Variants of a minibinder against a bacterial ribosomal subunit interface protein

An exposed strand offers backbone hydrogen bonds to any partner that can line up beside it, but water offers the same bonds, so a binder must also suit the side chains nearby. On the bacterial ribosomal subunit interface protein, the site joined such a strand to a helix, mixing nonpolar side chains with charged and polar ones. Nothing was tested at the bench, and all structures and binding outcomes here were computed.

Target sequence: MKVFTQSVNFNADNELIEFVETKVSTLTKFHDKIVNAEIFLKVQNTSDKENKITEIKINIPGSELIVKRETKTFEEGVNAAVDNLKRQLKRSKEKQRDAQIS

Starting binder, 93 residues: QLFSEYARSLFANPALGREMIRQLARRFPDSRASIRVIEAEEGNIYFAEVDGRYFLFEDGRLVELSRAEFEALLDKHGAYARIPVNLADFVNQ

In the starting model, binder G78, Y80 and R82 made backbone hydrogen bonds with target K68, I66 and E64, respectively, while binder A79 rested on target V67. From the binder's first helix, E5 met target Q96, Y6 lay against target I60, L65 and S92, and S9 hydrogen-bonded to that serine. Binder loop residues S4 and E39 reached target P61 and R91. Each step was made on the best design so far, the incumbent, and compared with it.

Step 1 was E39D with I83N, and the predicted call was worse. Binder E39 had formed a salt bridge with target R91, while I83, on the pairing strand, had only grazed target G62 and S63. The variant had no reliable placement on the target, so the cost could not be divided between shortening the acid and making the strand residue polar. Neither change was kept.

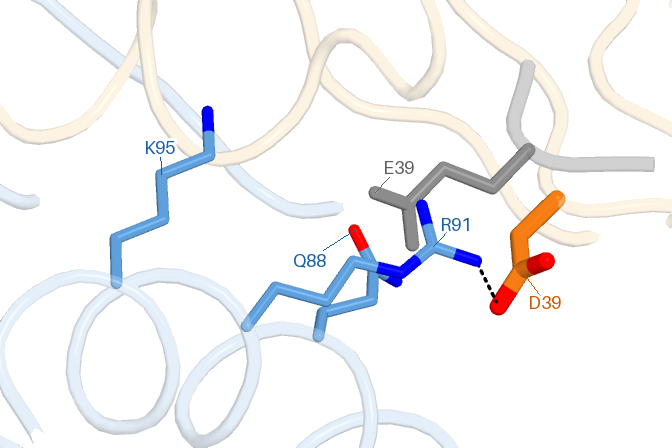
E39D near target Q88, R91 and K95, with the old side chain gray, the new one orange and target residues blue. Dashes in these pictures mark polar contacts in a single prediction; the text follows the consensus of the predictions, so the two can differ.

In step 2, when S4L was made, predicted binding went down. The binder's serine had hydrogen-bonded to the backbone of target P61. Leucine has no hydroxyl to make that bond and needs more room, either of which could account for the loss, although its position was too uncertain to inspect. S4 stayed.

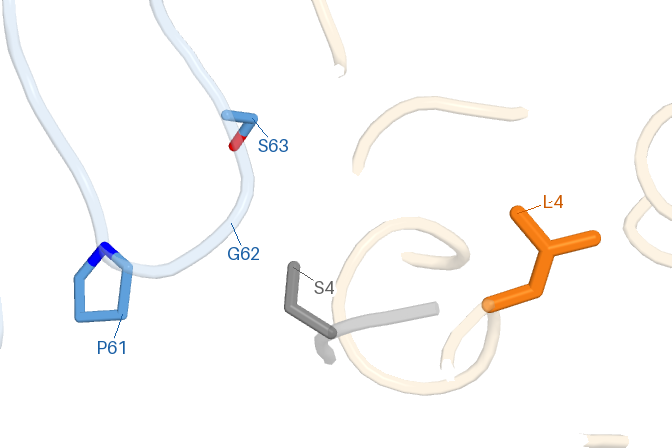
S4L laid onto the earlier design's pose, beside target P61, G62 and S63.

Step 3, I83D, appeared to render the binder far less potent at binding than the incumbent, as modelled. The isoleucine's light contact with target G62 and S63 hardly explained so large a drop, and the variant gave no trustworthy complex. Aspartate is a poor strand former and would bring negative charge near target E64, so it may have unsettled the pairing. It was set aside.

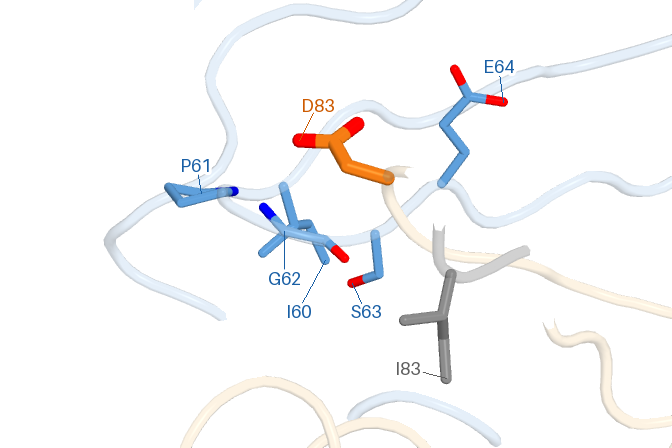
I83D superimposed on the earlier design's pose, with target I60 through E64.

Step 4 introduced S4Y, which by prediction probably bound worse than the incumbent. No dependable pose showed what became of the bond to target P61. Tyrosine has a hydroxyl, but holds it at the far end of a ring. Together with the leucine result, this suggested that the binder loop needed a small residue with its donor close to the backbone, and serine remained.

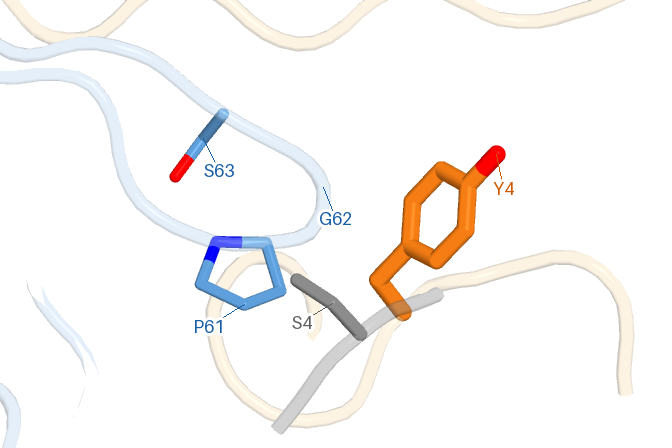
S4Y beside target P61, G62 and S63.

For step 5, Y6L, the computed call was worse. Leucine in the binder helix still touched target I60 and S92 but no longer reached L65, and binder S4 lost its bond to target P61. The smaller side chain apparently covered less of this largely nonpolar patch and may have let the neighbouring loop shift. Y6 was retained.

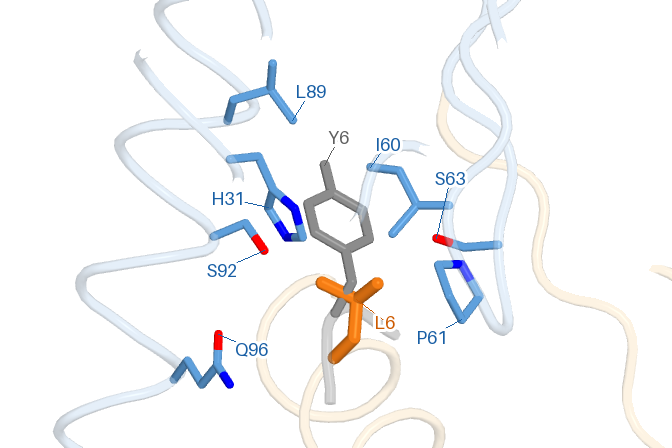
Y6L among target residues including I60, P61, L89 and S92.

With R82Y made in step 6, predicted binding fell steeply. Binder R82 had engaged target E64 through backbone pairing, side-chain packing and a salt bridge. The variant could not be placed with confidence. A neutral, rigid ring cannot supply the charge and may have fitted poorly where a flexible chain had lain, so the change was dropped.

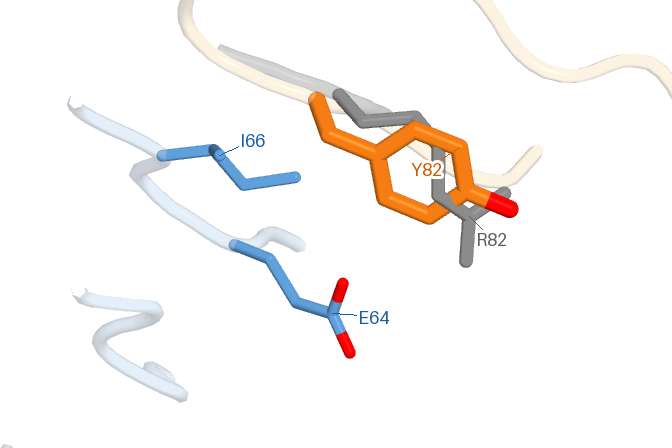
R82Y opposite target E64 and I66.

Step 7 combined G78V and Y80W, which were predicted to leave the binder much less potent at binding. Binder G78 had bonded through its backbone to target K68 and R69, and Y80 had paired with and leaned on target I66. Valine may have resisted a loop conformation open to glycine, or tryptophan may have been too bulky. With no credible pose and no separate trial of either, the cause stayed open, and the incumbent stood.

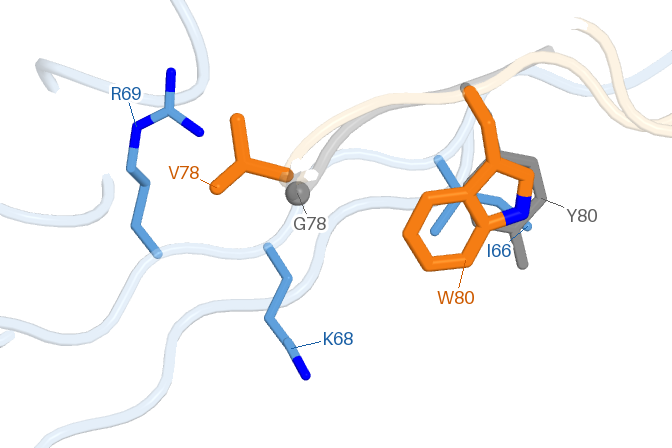
G78V and Y80W with target I66, K68 and R69.

Relative to the incumbent, E39Q with R82W in step 8 was expected to bind worse. Binder Q39 hydrogen-bonded to target Q88 and lay against R91, while binder W82 preserved the pairing and packing with target E64. Each position had lost its salt bridge, however, and a new one between binder E5 and target K33 did not make up the difference. Lost charge pairing was a plausible cause, though neither change was isolated, and both were discarded.

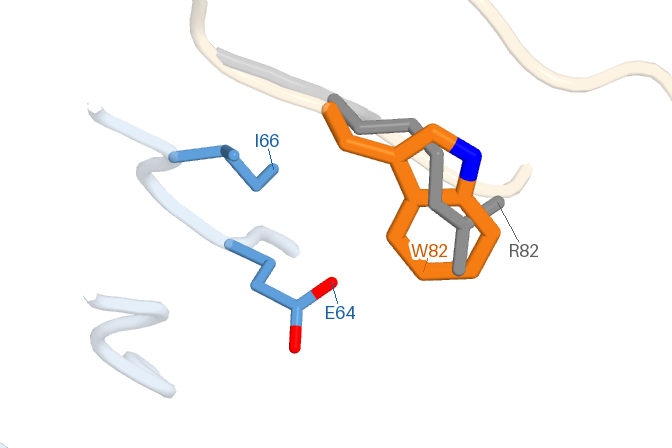
R82W alongside target E64 and I66.

Step 9 was E39D with A81T, and the predicted call was better. Binder D39 formed salt bridges with target R87 as well as R91, so the shorter acid seemed well placed between arginines a helical turn apart. Binder T81 brushed target E64 and L65, as alanine had, and now also S63 and Q88. Threonine favors strands and may have steadied this one. The gain belonged to the pair, which entered the incumbent, and it hinted that I83N had been the liability in step 1.

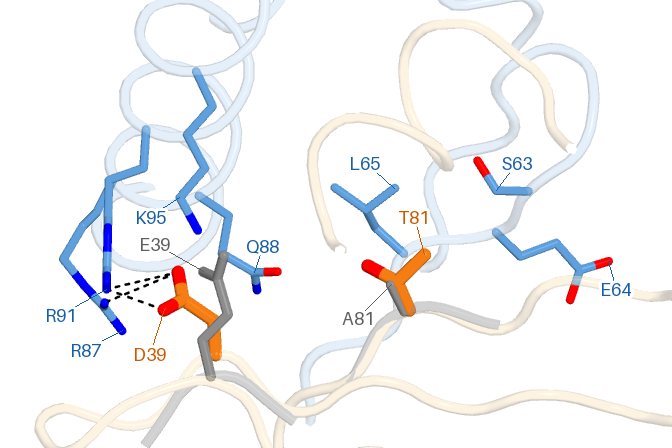
E39D and A81T with target residues including E64, L65, R87, Q88 and R91.

When E5D and P84E were made in step 10, modelled binding declined. Binder E5 had rested on target Q96 and made a backbone hydrogen bond to it, whereas D5 scarcely reached it. Binder P84 had skimmed target G62, and E84 found no lasting contact. Binder Y6 gained packing on target S63 and T81 a bond to target Q88, but these did not offset the loss. Shorter reach or the removal of proline's rigidity could have been responsible, and neither change was carried forward.

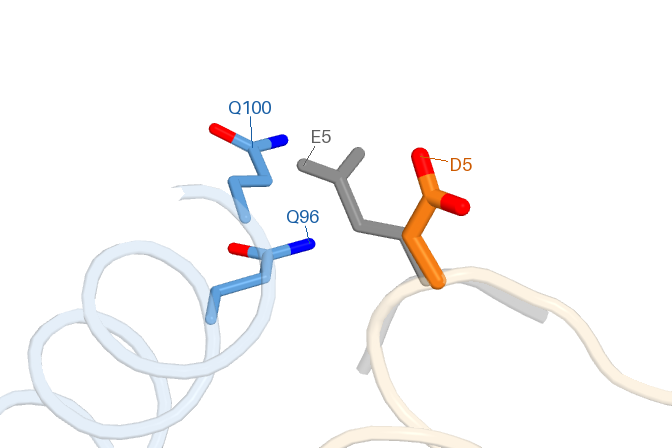
E5D near target Q96 and Q100.

Step 11, Y80M, was computed to render the binder far less potent at binding than the incumbent. The tyrosine had covered target I66 while its backbone paired with that residue, and methionine yielded no convincing complex. A flexible nonpolar chain was apparently a poor substitute for a flat ring here. The incumbent was unchanged.

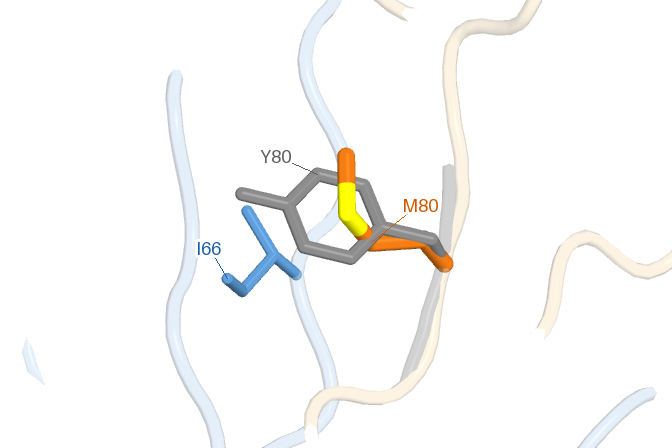
Y80M opposite target I66.

In step 12, D39E with T81N probably bound about the same as the incumbent, according to the prediction. The longer acid traded target R87 and R91 for a salt bridge with K95 and packing on Q88. Binder N81 hydrogen-bonded to Q88 as well, and binder Y6 shifted from target L65 to S63. The target helix seemed able to accommodate more than one polar arrangement. With no advantage gained, D39 and T81 stayed.

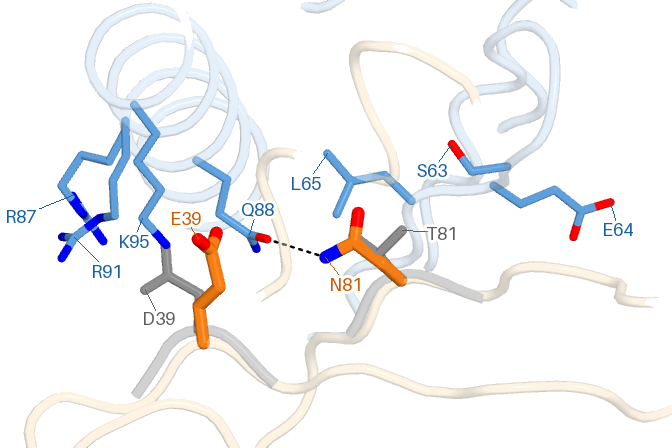
D39E and T81N with target residues including R87, Q88, R91 and K95.

For step 13, Y6E, the modelled call was far worse. In the incumbent, binder Y6 lay against target I60, L65, L89 and S92. Glutamate kept only I60 of these and formed a salt bridge with target K33, while binder E5 lost its packing on target Q96. The new ion pair was presumably poor compensation for uncovering the nonpolar patch, and tyrosine was kept.

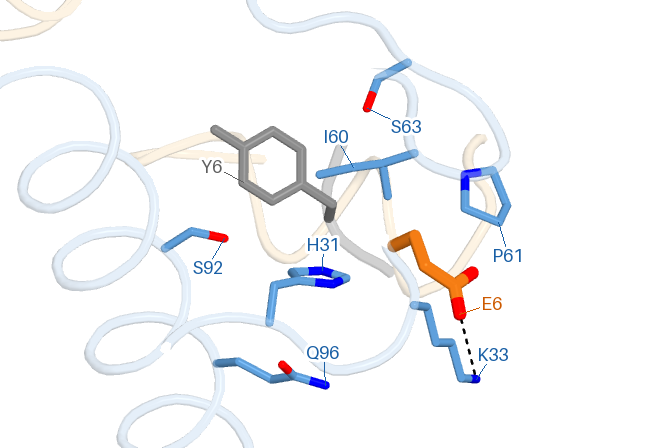
Y6E among target residues including K33, I60, S92 and Q96.

Once I83P was made in step 14, predicted binding dropped sharply. The slight contact with target G62 and S63 again explained little, and no reliable pose emerged. Proline lacks a backbone NH and restricts the chain's geometry. Like asparagine and aspartate, it suits a strand less well than isoleucine, which suggested that binder I83 mattered mainly for holding the pairing strand in shape. It remained in place.

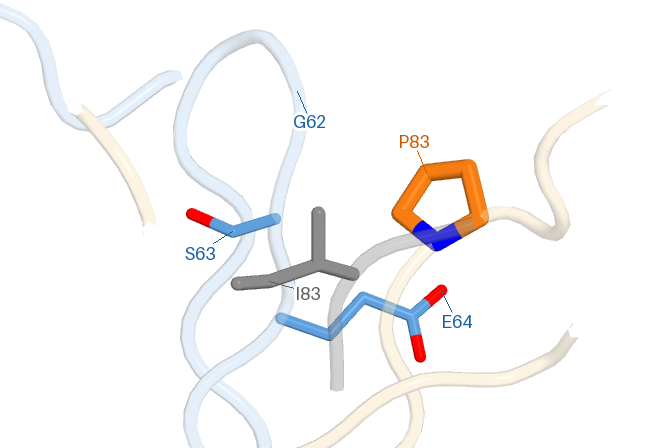
I83P overlaid on the earlier design's pose, near target G62, S63 and E64.

Step 15, Y80H, was predicted to render the binder far more potent at binding than the incumbent. Histidine kept both the backbone pairing and the packing with target I66, and binder R82 ceased to pack against target E64. These contacts did not explain the gain. A compact, polar ring may have suited the site in this design, but that was conjecture. H80 joined the incumbent.

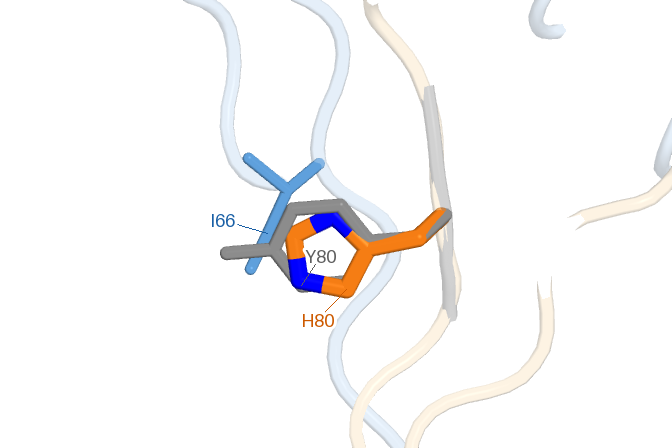
Y80H beside target I66.

Relative to that incumbent, F47A in step 16 probably bound better, as computed. Neither phenylalanine nor alanine at this position, in the binder's second strand, made sustained contact with the target. Elsewhere, binder Y6 gained packing on target L89, and binder D39 gained a hydrogen bond to target N84 and packing on Q88. Removing the ring may have let the binder settle differently against the target helix. A47 was carried forward.

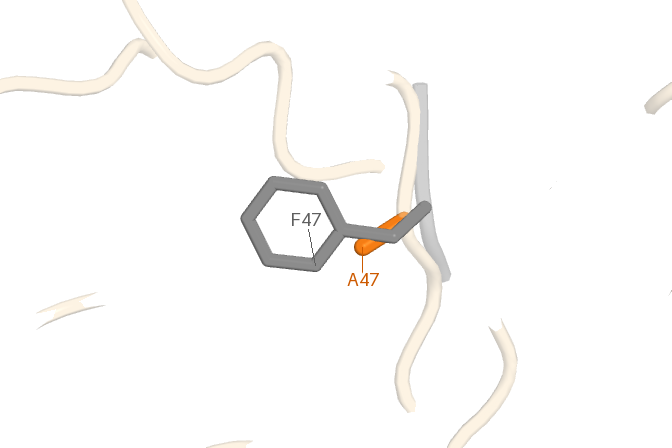
F47A in the binder, with no target residue close enough to be drawn.

Step 17 was H77Y with H80Y, and the predicted call was no real difference. Binder position 77, in the third helix, only grazed target R69 with either ring. Y80 paired and packed with target I66 as histidine had, and binder R82 regained its packing on target E64. The contacts did not explain why reversing step 15 cost so little. Y77 may have compensated, or A47 may have altered the preference at position 80. Both histidines stayed.

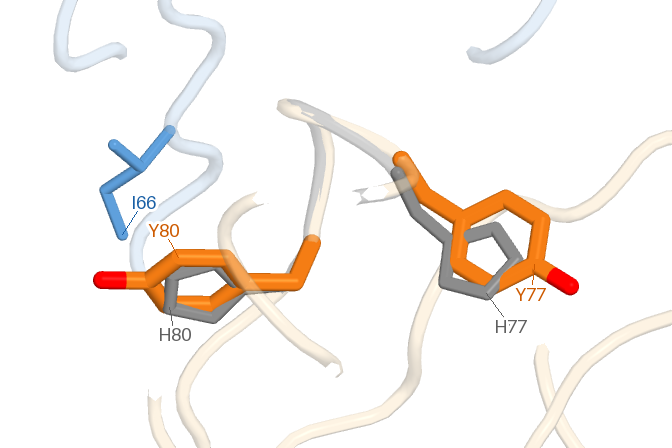
H80Y and H77Y, with target I66.

The best design overall was that of step 16, carrying E39D, F47A, Y80H and A81T. It was predicted to bind far better than the start, with a confidently modelled interface.

Final binder: QLFSEYARSLFANPALGREMIRQLARRFPDSRASIRVIDAEEGNIYAAEVDGRYFLFEDGRLVELSRAEFEALLDKHGAHTRIPVNLADFVNQ

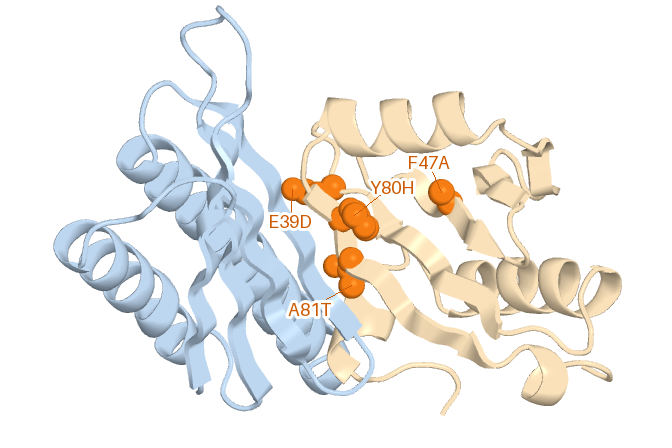
The whole final complex, with the target pale blue, the binder pale orange and side chains that differ from the start as orange spheres.

Against this target, the predictions favored an intact backbone pairing from binder G78, H80 and R82 to target K68, I66 and E64, with binder A79 on target V67. Position 80 did best with a modest ring, histidine or in one setting tyrosine, and position 82 with arginine facing the target's glutamate. Isoleucine was preferred at 83 despite its slight contact. Away from the strand, they favored a small hydrogen-bond donor at binder position 4, glutamate at 5 and serine at 9 against the target helix, tyrosine at 6 over the nonpolar patch, and an acid at 39 facing the helix's basic residues. Aspartate there with T81 served about as well as glutamate with N81, and alanine at 47 helped without steadily touching the target.

The predictions argued against bulk at binder position 4, a smaller or charged residue at 6, methionine at 80, neutral aromatics at 82 and poor strand formers at 83. The combinations G78V with Y80W and E5D with P84E were also disfavored, as was gaining a salt bridge at the expense of nonpolar packing.